The starting design is a 75-residue helical minibinder directed at an SseB family protein from Streptomycetaceae. All structures and binding effects described here are computed, and none has been measured.

Target sequence: MLGDFRRTAVLVPFDEHDSLWTADFGGVRWICAFSDEAALADFARARGEAGRVRTYRTVLGARLLDVMVPMLPGPAGVALDAGADGGMLFPPVAGIVPDAVAVDLGGSR

Starting binder: EDFEIFLEMIERSEDEASSAAAVRAIIRALRRSGSRSELRRFLRRLARSRSKMIRRVVSRAIRSGEADGGFAKSQ

The predicted pose of the binder on its target:
């Protein structure tokens, strides 16, 4: 699951300000990533923001976890296919994100 | 609302171990931020999870210093 995600390219939407599209849930900021455009569209509709997604990029899962998550302030993770039955959360813990930003190691600023 | 979307994602996950890890991380994050009402809402909703593993994580979090009735958070 994690290893497969790390080797998979996923769609990462950006909002109208060219910022990563994130969701705040549970004290964690989640980068929203999607397996395909249908999953992205479904989530955007569920949030009532179907018209707010300006663009998306294809990003490798490993880049999301190792590079983009550490760039965000506070605890951050990746939500893959939020709102779908097969969706997964990649939380900011040791073994998933770099140790410096893992909440279970006292990381994250 | 994102709360319901993400809660359903946790509840419907096919991988209980991964979901339990995410729940533990969220509990830690909410405790560090001091968001007592959000933590209580989160724990209340997941205390009724169909997943025994998630229910155990929730029970342990409640018992570990933030028990019902006796919960107090110093500043």
């Amino acid at each position: 699951m994690l290893g497969d995600f790390r080797r998979t390219a996923v769609l990462v939407p950006f909002d109208e300000h060219d910022s990563l599209w994130t969701a705040d849930f549970g004290g964690v900021r989640w980068i929203c990533a999607f397996s395909d455009e249908a999953a992205l569209a479904d989530f955007a509709r569920a949030r009532g923001e179907a018209g707010r997604v300006r663009t998306y990029r294809t990003v490798l899962g490993a880049r999301l976890l190792d590079v983009m998550v550490p760039m965000l302030p506070g605890p951050a993770g990746v939500a893959l296919d939020a709102g779908a039955d097969g969706g997964m959360l990649f939380p900011p813990v040791a073994g998933i994100v770099p140790d410096a930003v893992a909440v279970d190691l006292g990381g994250s600023r | 609302e994102d709360f319901e979307i993400f809660l359903e994602m946790i509840e419907r996950s096919e991988d209980e171990a991964s979901s339990a890890a995410a729940v533990r991380a969220i509990i830690r994050a909410l405790r560090r931020s001091g968001s007592r009402s959000e933590l209580r809402r989160f724990l209340r909703r997941l205390a009724r999870s169909r997943s025994k593993m998630i229910r155990r994580v929730v029970s342990r979090a409640i018992r570990s210093g933030e028990a019902d009735g006796g919960f107090a958070k110093s500043q």

The binder's first helix lays F3, I5, F6, M9 and I10 across a largely nonpolar surface, with F6 among target A23, F25, W30, A79, A82 and L89. On either side, binder D2 and R12 form salt bridges with target R47 and D85. The second helix runs from target L89 and P91 past the G26–G27 loop to the region around V103. From the third helix, binder F42 rests on target F25 and binder E38 hydrogen-bonds to the backbone of target G26.

## Mutant 1: positions 18, 22 and 26

S18→N/A22→S/I26→T is predicted to be beneficial. Binder S18 only grazes target M88, whereas the longer asparagine hydrogen-bonds to the backbone of target L89. Binder S22 keeps the alanine's contacts with target L89 and P91, and T26 stays against target F25 and G26 while giving up W30. The new hydrogen bond is a plausible source of the gain, though the substitutions are not tested separately. All three carry forward as the current lead.

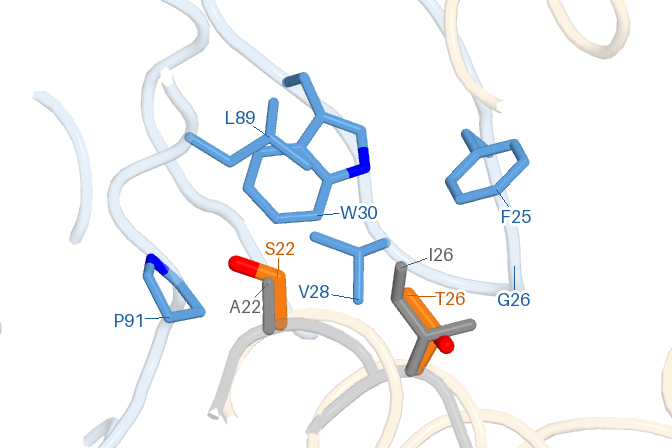
I26→T and A22→S near target F25, G26, W30, L89 and P91, with old side chains gray, new ones orange and target residues blue. The close-ups each come from a single predicted structure, whose polar contacts are dashed; the text counts only contacts that most of the models share.

## Mutant 2: positions 2 and 29

With D2→E/A29→W, the modelled interaction gets much weaker. Binder E2 keeps its charge but loses the salt bridge to target R47. The tryptophan extends beyond target P75 to G27, V28 and S108, while binder F6 loses target A23, A79 and A82. A large ring in place of a methyl group may lever the binder out of position. The current lead stays.

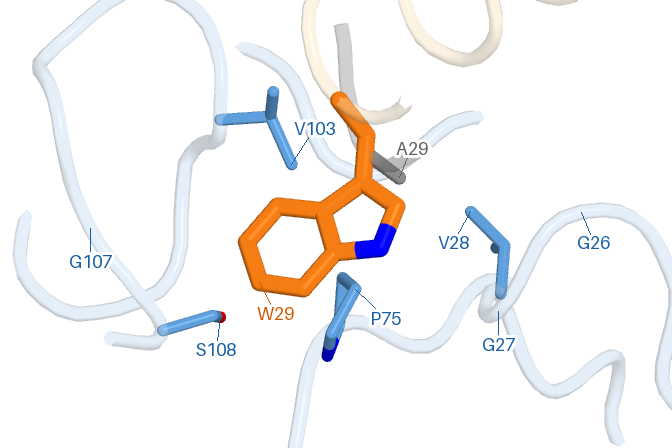
A29→W beside target G27, V28, P75 and S108.

## Mutant 3: positions 6 and 32

F6→Q/R32→K is predicted to be strongly deleterious, and the binder can no longer be placed reliably. In the current lead, F6 fills a nonpolar site and R32 hydrogen-bonds to the backbone of target V103 while touching G106. Glutamine probably suits the nonpolar site poorly, and lysine lacks arginine's broad hydrogen-bonding group. Either could contribute, and neither is kept.

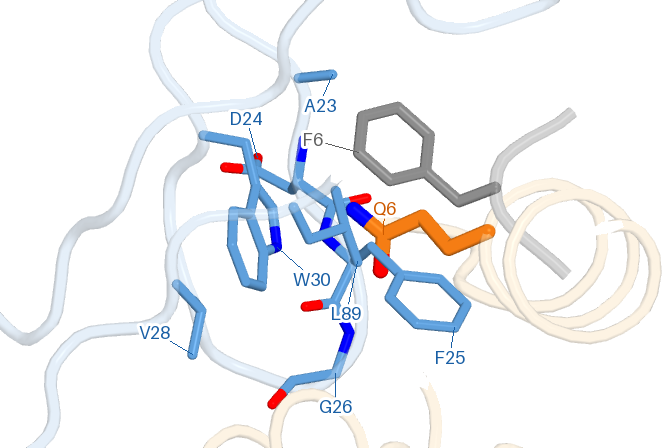
F6→Q laid onto the earlier design's pose, near target A23, F25, W30 and L89.

## Mutant 4: positions 3 and 21

The modelled interaction weakens sharply with F3→N/A21→K. Binder F3 lies against target F25, but asparagine only skims D24 and F25. Binder K21 comes near target P91, V93 and I96 without settling on them, and binder T26 also loses target F25. Removing an aromatic contact and bringing a charge to a nonpolar patch are both plausible costs. The mutant is dropped.

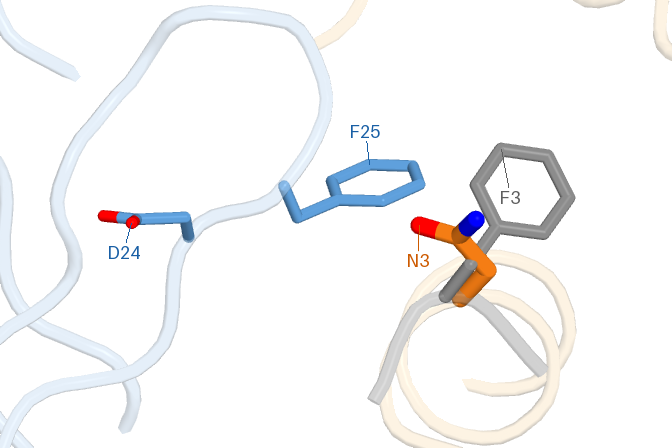
F3→N next to target D24 and F25.

## Mutant 5: positions 12, 30 and 32

R12→F/L30→F/R32→F is predicted to be highly deleterious. The binder's arginines give up the salt bridge to target D85 and the hydrogen bond to target V103, and neither replacement ring finds a lasting partner. Binder F30 touches target G26 but loses the leucine's contact with G27. Added hydrophobic bulk seems of little use without a surface to receive it. The current lead is retained.

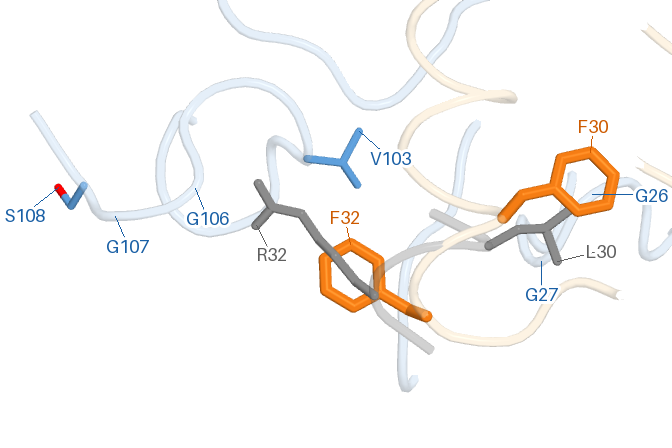
R32→F and L30→F near target G26, G27, V103 and G106.

## Mutant 6: positions 9 and 12

M9→I/R12→F is predicted to be neutral. Binder I9 keeps the methionine's contacts with target A82, G87 and L89 and adds M88, while F12 again forfeits the salt bridge to target D85. That bridge therefore looks dispensable, unless the isoleucine offsets its loss. This points toward positions 30 and 32 as the larger cost in mutant 5. Neither substitution is adopted.

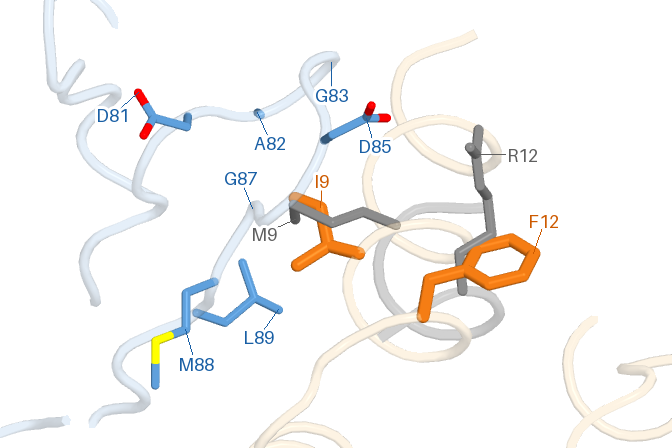
M9→I and R12→F near target A82, D85, G87, M88 and L89.

## Mutant 7: positions 6 and 28

F6→E/R28→H makes the modelled interaction far weaker, leaving the binder's placement uncertain. In the current lead's arrangement, glutamate would bury a charge among target F25, W30 and L89, which is usually costly. Histidine is also shorter than binder R28, which lies along target V103 and D104. The current lead stands.

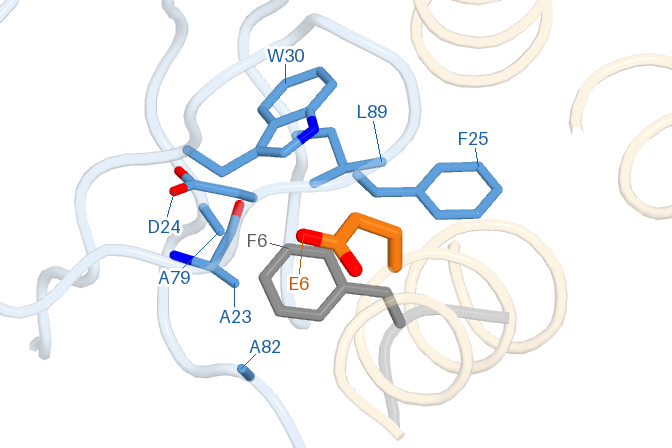
F6→E among target A23, F25, W30, A79, A82 and L89.

## Mutant 8: positions 1, 9 and 25

E1→D/M9→E/A25→E is predicted to be severely deleterious, with no dependable bound arrangement. Binder E1 is only marginally in contact with target R47, so shortening it seems the mildest change. The others put carboxylates where binder M9 meets target A82, G87 and L89, and where binder A25 faces target V28, P91, P92, V93 and V103. Neither surface offers a countercharge, a likely reason for the result. None is kept.

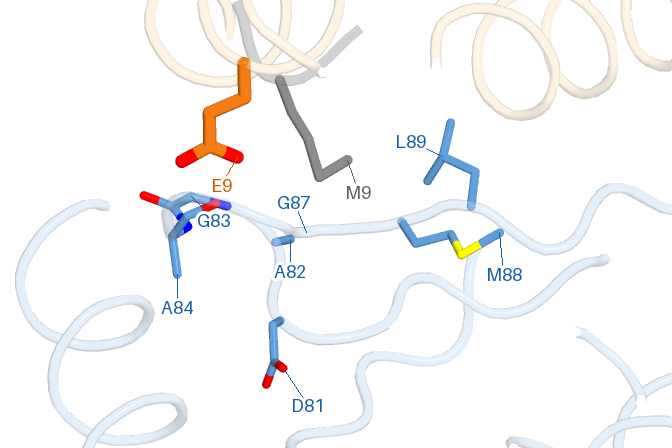
M9→E laid onto the earlier design's pose, near target A82, G87, M88 and L89.

## Mutant 9: positions 6, 7 and 42

With F6→L/L7→P/F42→L, the modelled interaction becomes much weaker. Of the phenylalanine's partners, binder L6 retains only target F25. Binder P7 now touches that residue too, but proline lacks the backbone NH a helix needs. Binder L42 keeps target F25 and loses G26. Binder F3 moves from target F25 to F43 and the salt bridge to target R47 breaks, suggesting a displaced first helix. The current lead is unchanged.

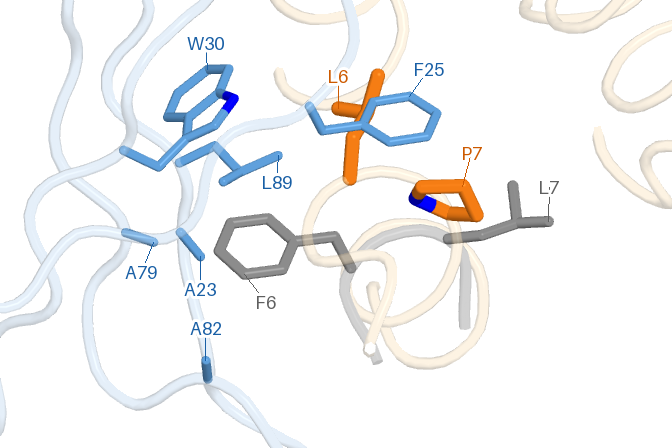
F6→L and L7→P near target F25, W30, A82 and L89.

## Mutant 10: positions 21 and 42

A21→L/F42→L is predicted to be beneficial. Binder A21 hardly reaches target P91, whereas leucine sits against both P91 and V93. Binder L42 again holds target F25 without G26, and binder A29 gains target G27. Covering the nonpolar patch is the likelier source of the gain, though the pair is not separated. Leucine at 42 is evidently tolerated, which directs suspicion in mutant 9 toward positions 6 and 7. This mutant becomes the current lead.

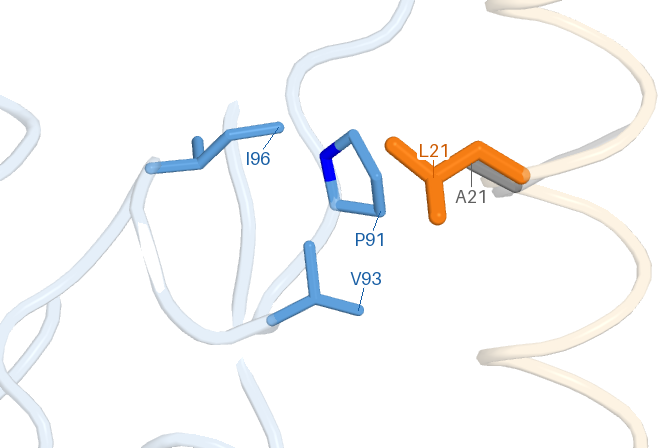
A21→L facing target P91, V93 and I96.

## Mutant 11: positions 21, 22 and 26

L21→A/S22→A/T26→F weakens the modelled interaction greatly. Binder A21 withdraws to the edge of target P91 and V93, while A22 keeps the serine's partners. Binder F26 adds target V28 and W30 to F25 and G26, so more contact need not mean a better fit. The ring may crowd this site, compounding the loss of the leucine. The mutant is set aside.

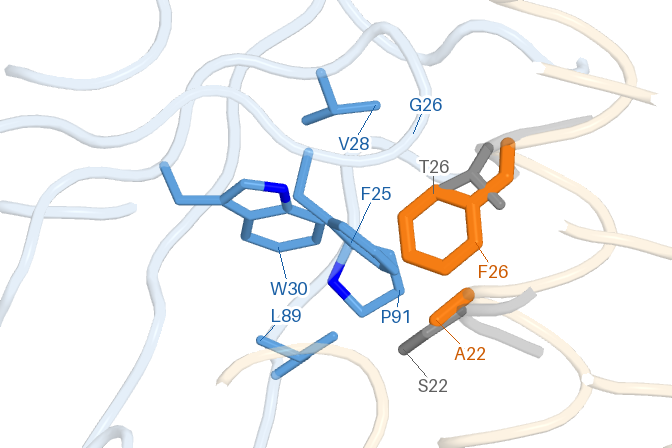
T26→F and S22→A near target F25, G26, V28, W30, L89 and P91.

## Mutant 12: positions 10, 12 and 30

I10→M/R12→H/L30→H is predicted to be strongly deleterious. Binder M10 preserves contact with target F25 and L89, H12 only brushes target D85, and H30 stays on the glycine loop, adding a hydrogen bond to the backbone of target G26. These local changes explain little. Farther away, binder L21 loses target P91 and V93 and binder T26 loses target F25, hinting that the second helix is reseated. The current lead remains.

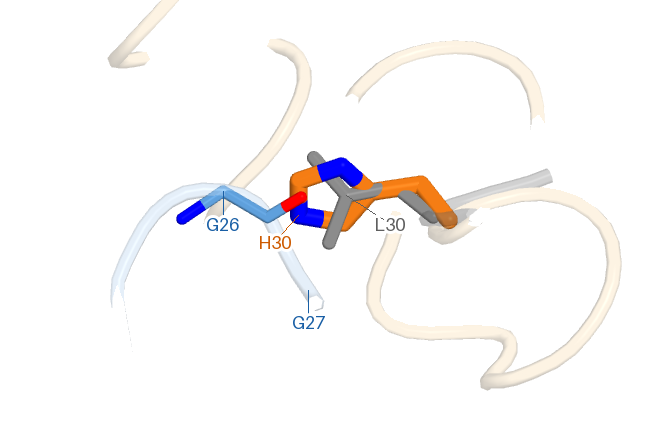
L30→H against target G26 and G27.

## Mutant 13: positions 7, 10 and 28

The modelled interaction gets far weaker with L7→M/I10→T/R28→P. Binder M7 meets target F25 more fully than leucine does, but the smaller, polar T10 leaves F25 and scarcely reaches target L89. Binder P28 exchanges target V103 and D104 for L105 and may distort the second helix. Binder F6 also loses target A23 and A79. Nothing carries forward.

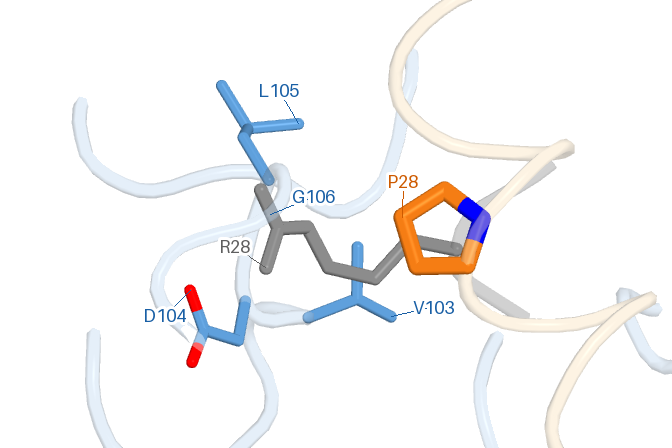
R28→P near target V103, D104 and L105.

## Mutant 14: positions 6 and 32

F6→Y/R32→M is predicted to be highly deleterious. Binder Y6 keeps target F25, W30 and L89 but loses A23, A79 and A82, suggesting that the site has little room for a hydroxyl. Binder M32 touches target V103, but its side chain cannot donate the arginine's hydrogen bond. The two costs cannot be told apart, and the current lead holds.

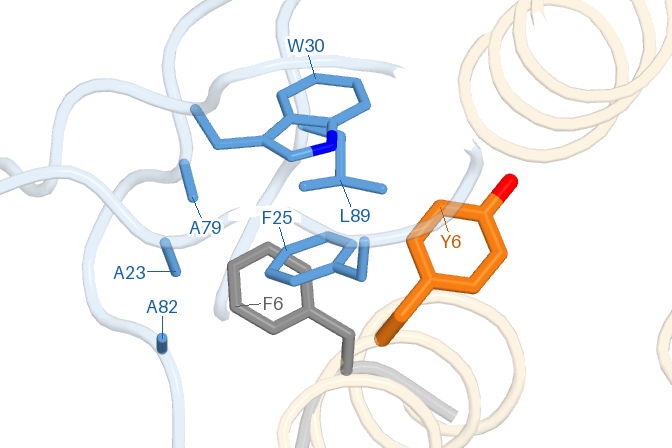
F6→Y among target A23, F25, W30, A79, A82 and L89.

## Mutant 15: positions 9 and 10

With M9→P/I10→V, the modelled interaction gets weaker and the binder shifts. Binder P9 leaves target M88 and L89 for the loop around G83, A84 and G86, forming a backbone hydrogen bond with G87. Binder V10 trades target F25 for M88, and F6 loses target W30 and L89. The new loop contacts apparently do not repay the lost nonpolar ones. The mutant is not taken up.

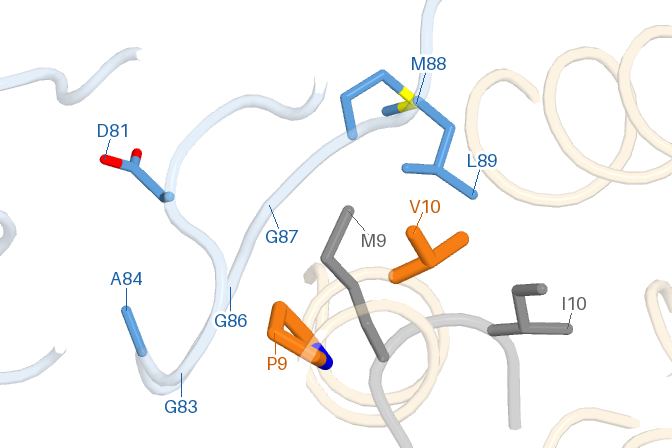
M9→P and I10→V near target G83, A84, G86, G87, M88 and L89.

## Mutant 16: positions 5, 30 and 32

I5→E/L30→F/R32→S is predicted to be severely deleterious, and no trustworthy placement emerges. Glutamate puts a charge where binder I5 meets target F43, A46 and A82. Phenylalanine again enlarges the side chain facing target G26 and G27, and serine is probably too short to bond with target V103 as arginine does. Any of these could matter, and the current lead is kept.

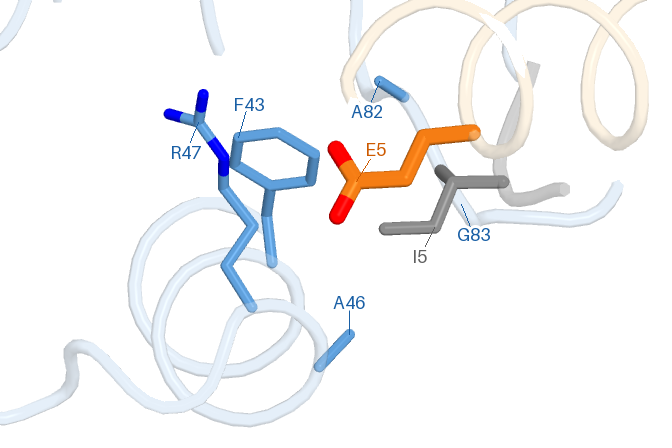
I5→E laid onto the earlier design's pose, near target F43, A46 and A82.

## Mutant 17: positions 3, 21 and 29

F3→Y/L21→F/A29→V leaves the modelled interaction much weaker. Binder Y3 still meets target F25, F21 adds target I96, and V29 adds target V28 and V103. Yet binder S22, T26 and R28 lose target P91, F25 and V103, respectively. Extra bulk at 21 or 29 may lift the second helix away. The mutant is discarded.

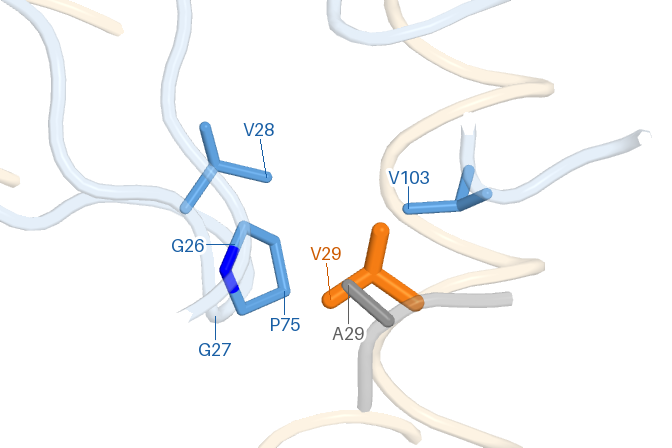
A29→V beside target G27, V28, P75 and V103.

## The final design and what the target wants

The best design overall is mutant 10, carrying S18→N/A21→L/A22→S/I26→T/F42→L. Its interface is modelled with confidence, and its predicted interaction is much stronger than that of the starting design.

Final binder: EDFEIFLEMIERSEDEANSALSVRATIRALRRSGSRSELRRLLRRLARSRSKMIRRVVSRAIRSGEADGGFAKSQ

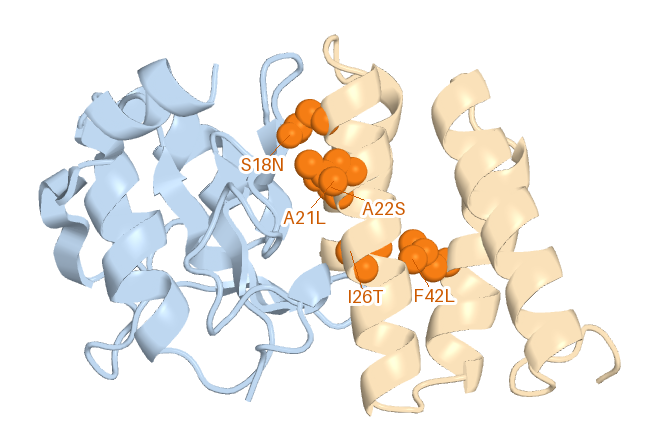
The whole final complex, with the target pale blue, the binder pale orange and side chains that differ from the start as orange spheres.

Every mutant combines substitutions, so preferences at single positions are inferences. The predictions favor a nonpolar face on the binder's first helix, centered on F6 in the site formed by target F25, W30, L89 and nearby alanines. Binder F3, I5 and I10 support it, with methionine or isoleucine at 9. On the third helix, leucine at 42 is enough to meet target F25.

Along the binder's second helix, they favor N18 for its bond to the backbone of target L89, and a medium-sized leucine at 21 over target P91 and V93. Small side chains suit binder positions 22, 26 and 29, and leucine suits 30. Binder R28 and R32 are worth keeping near target V103, as is D2 opposite target R47, whereas the salt bridge from binder R12 looks negotiable.

The predictions disfavor acidic residues at binder positions 5, 6, 9 and 25, prolines within the contacting helices, and added bulk at 26, 29 and 30. Even tyrosine and leucine appear to be poor substitutes for binder F6.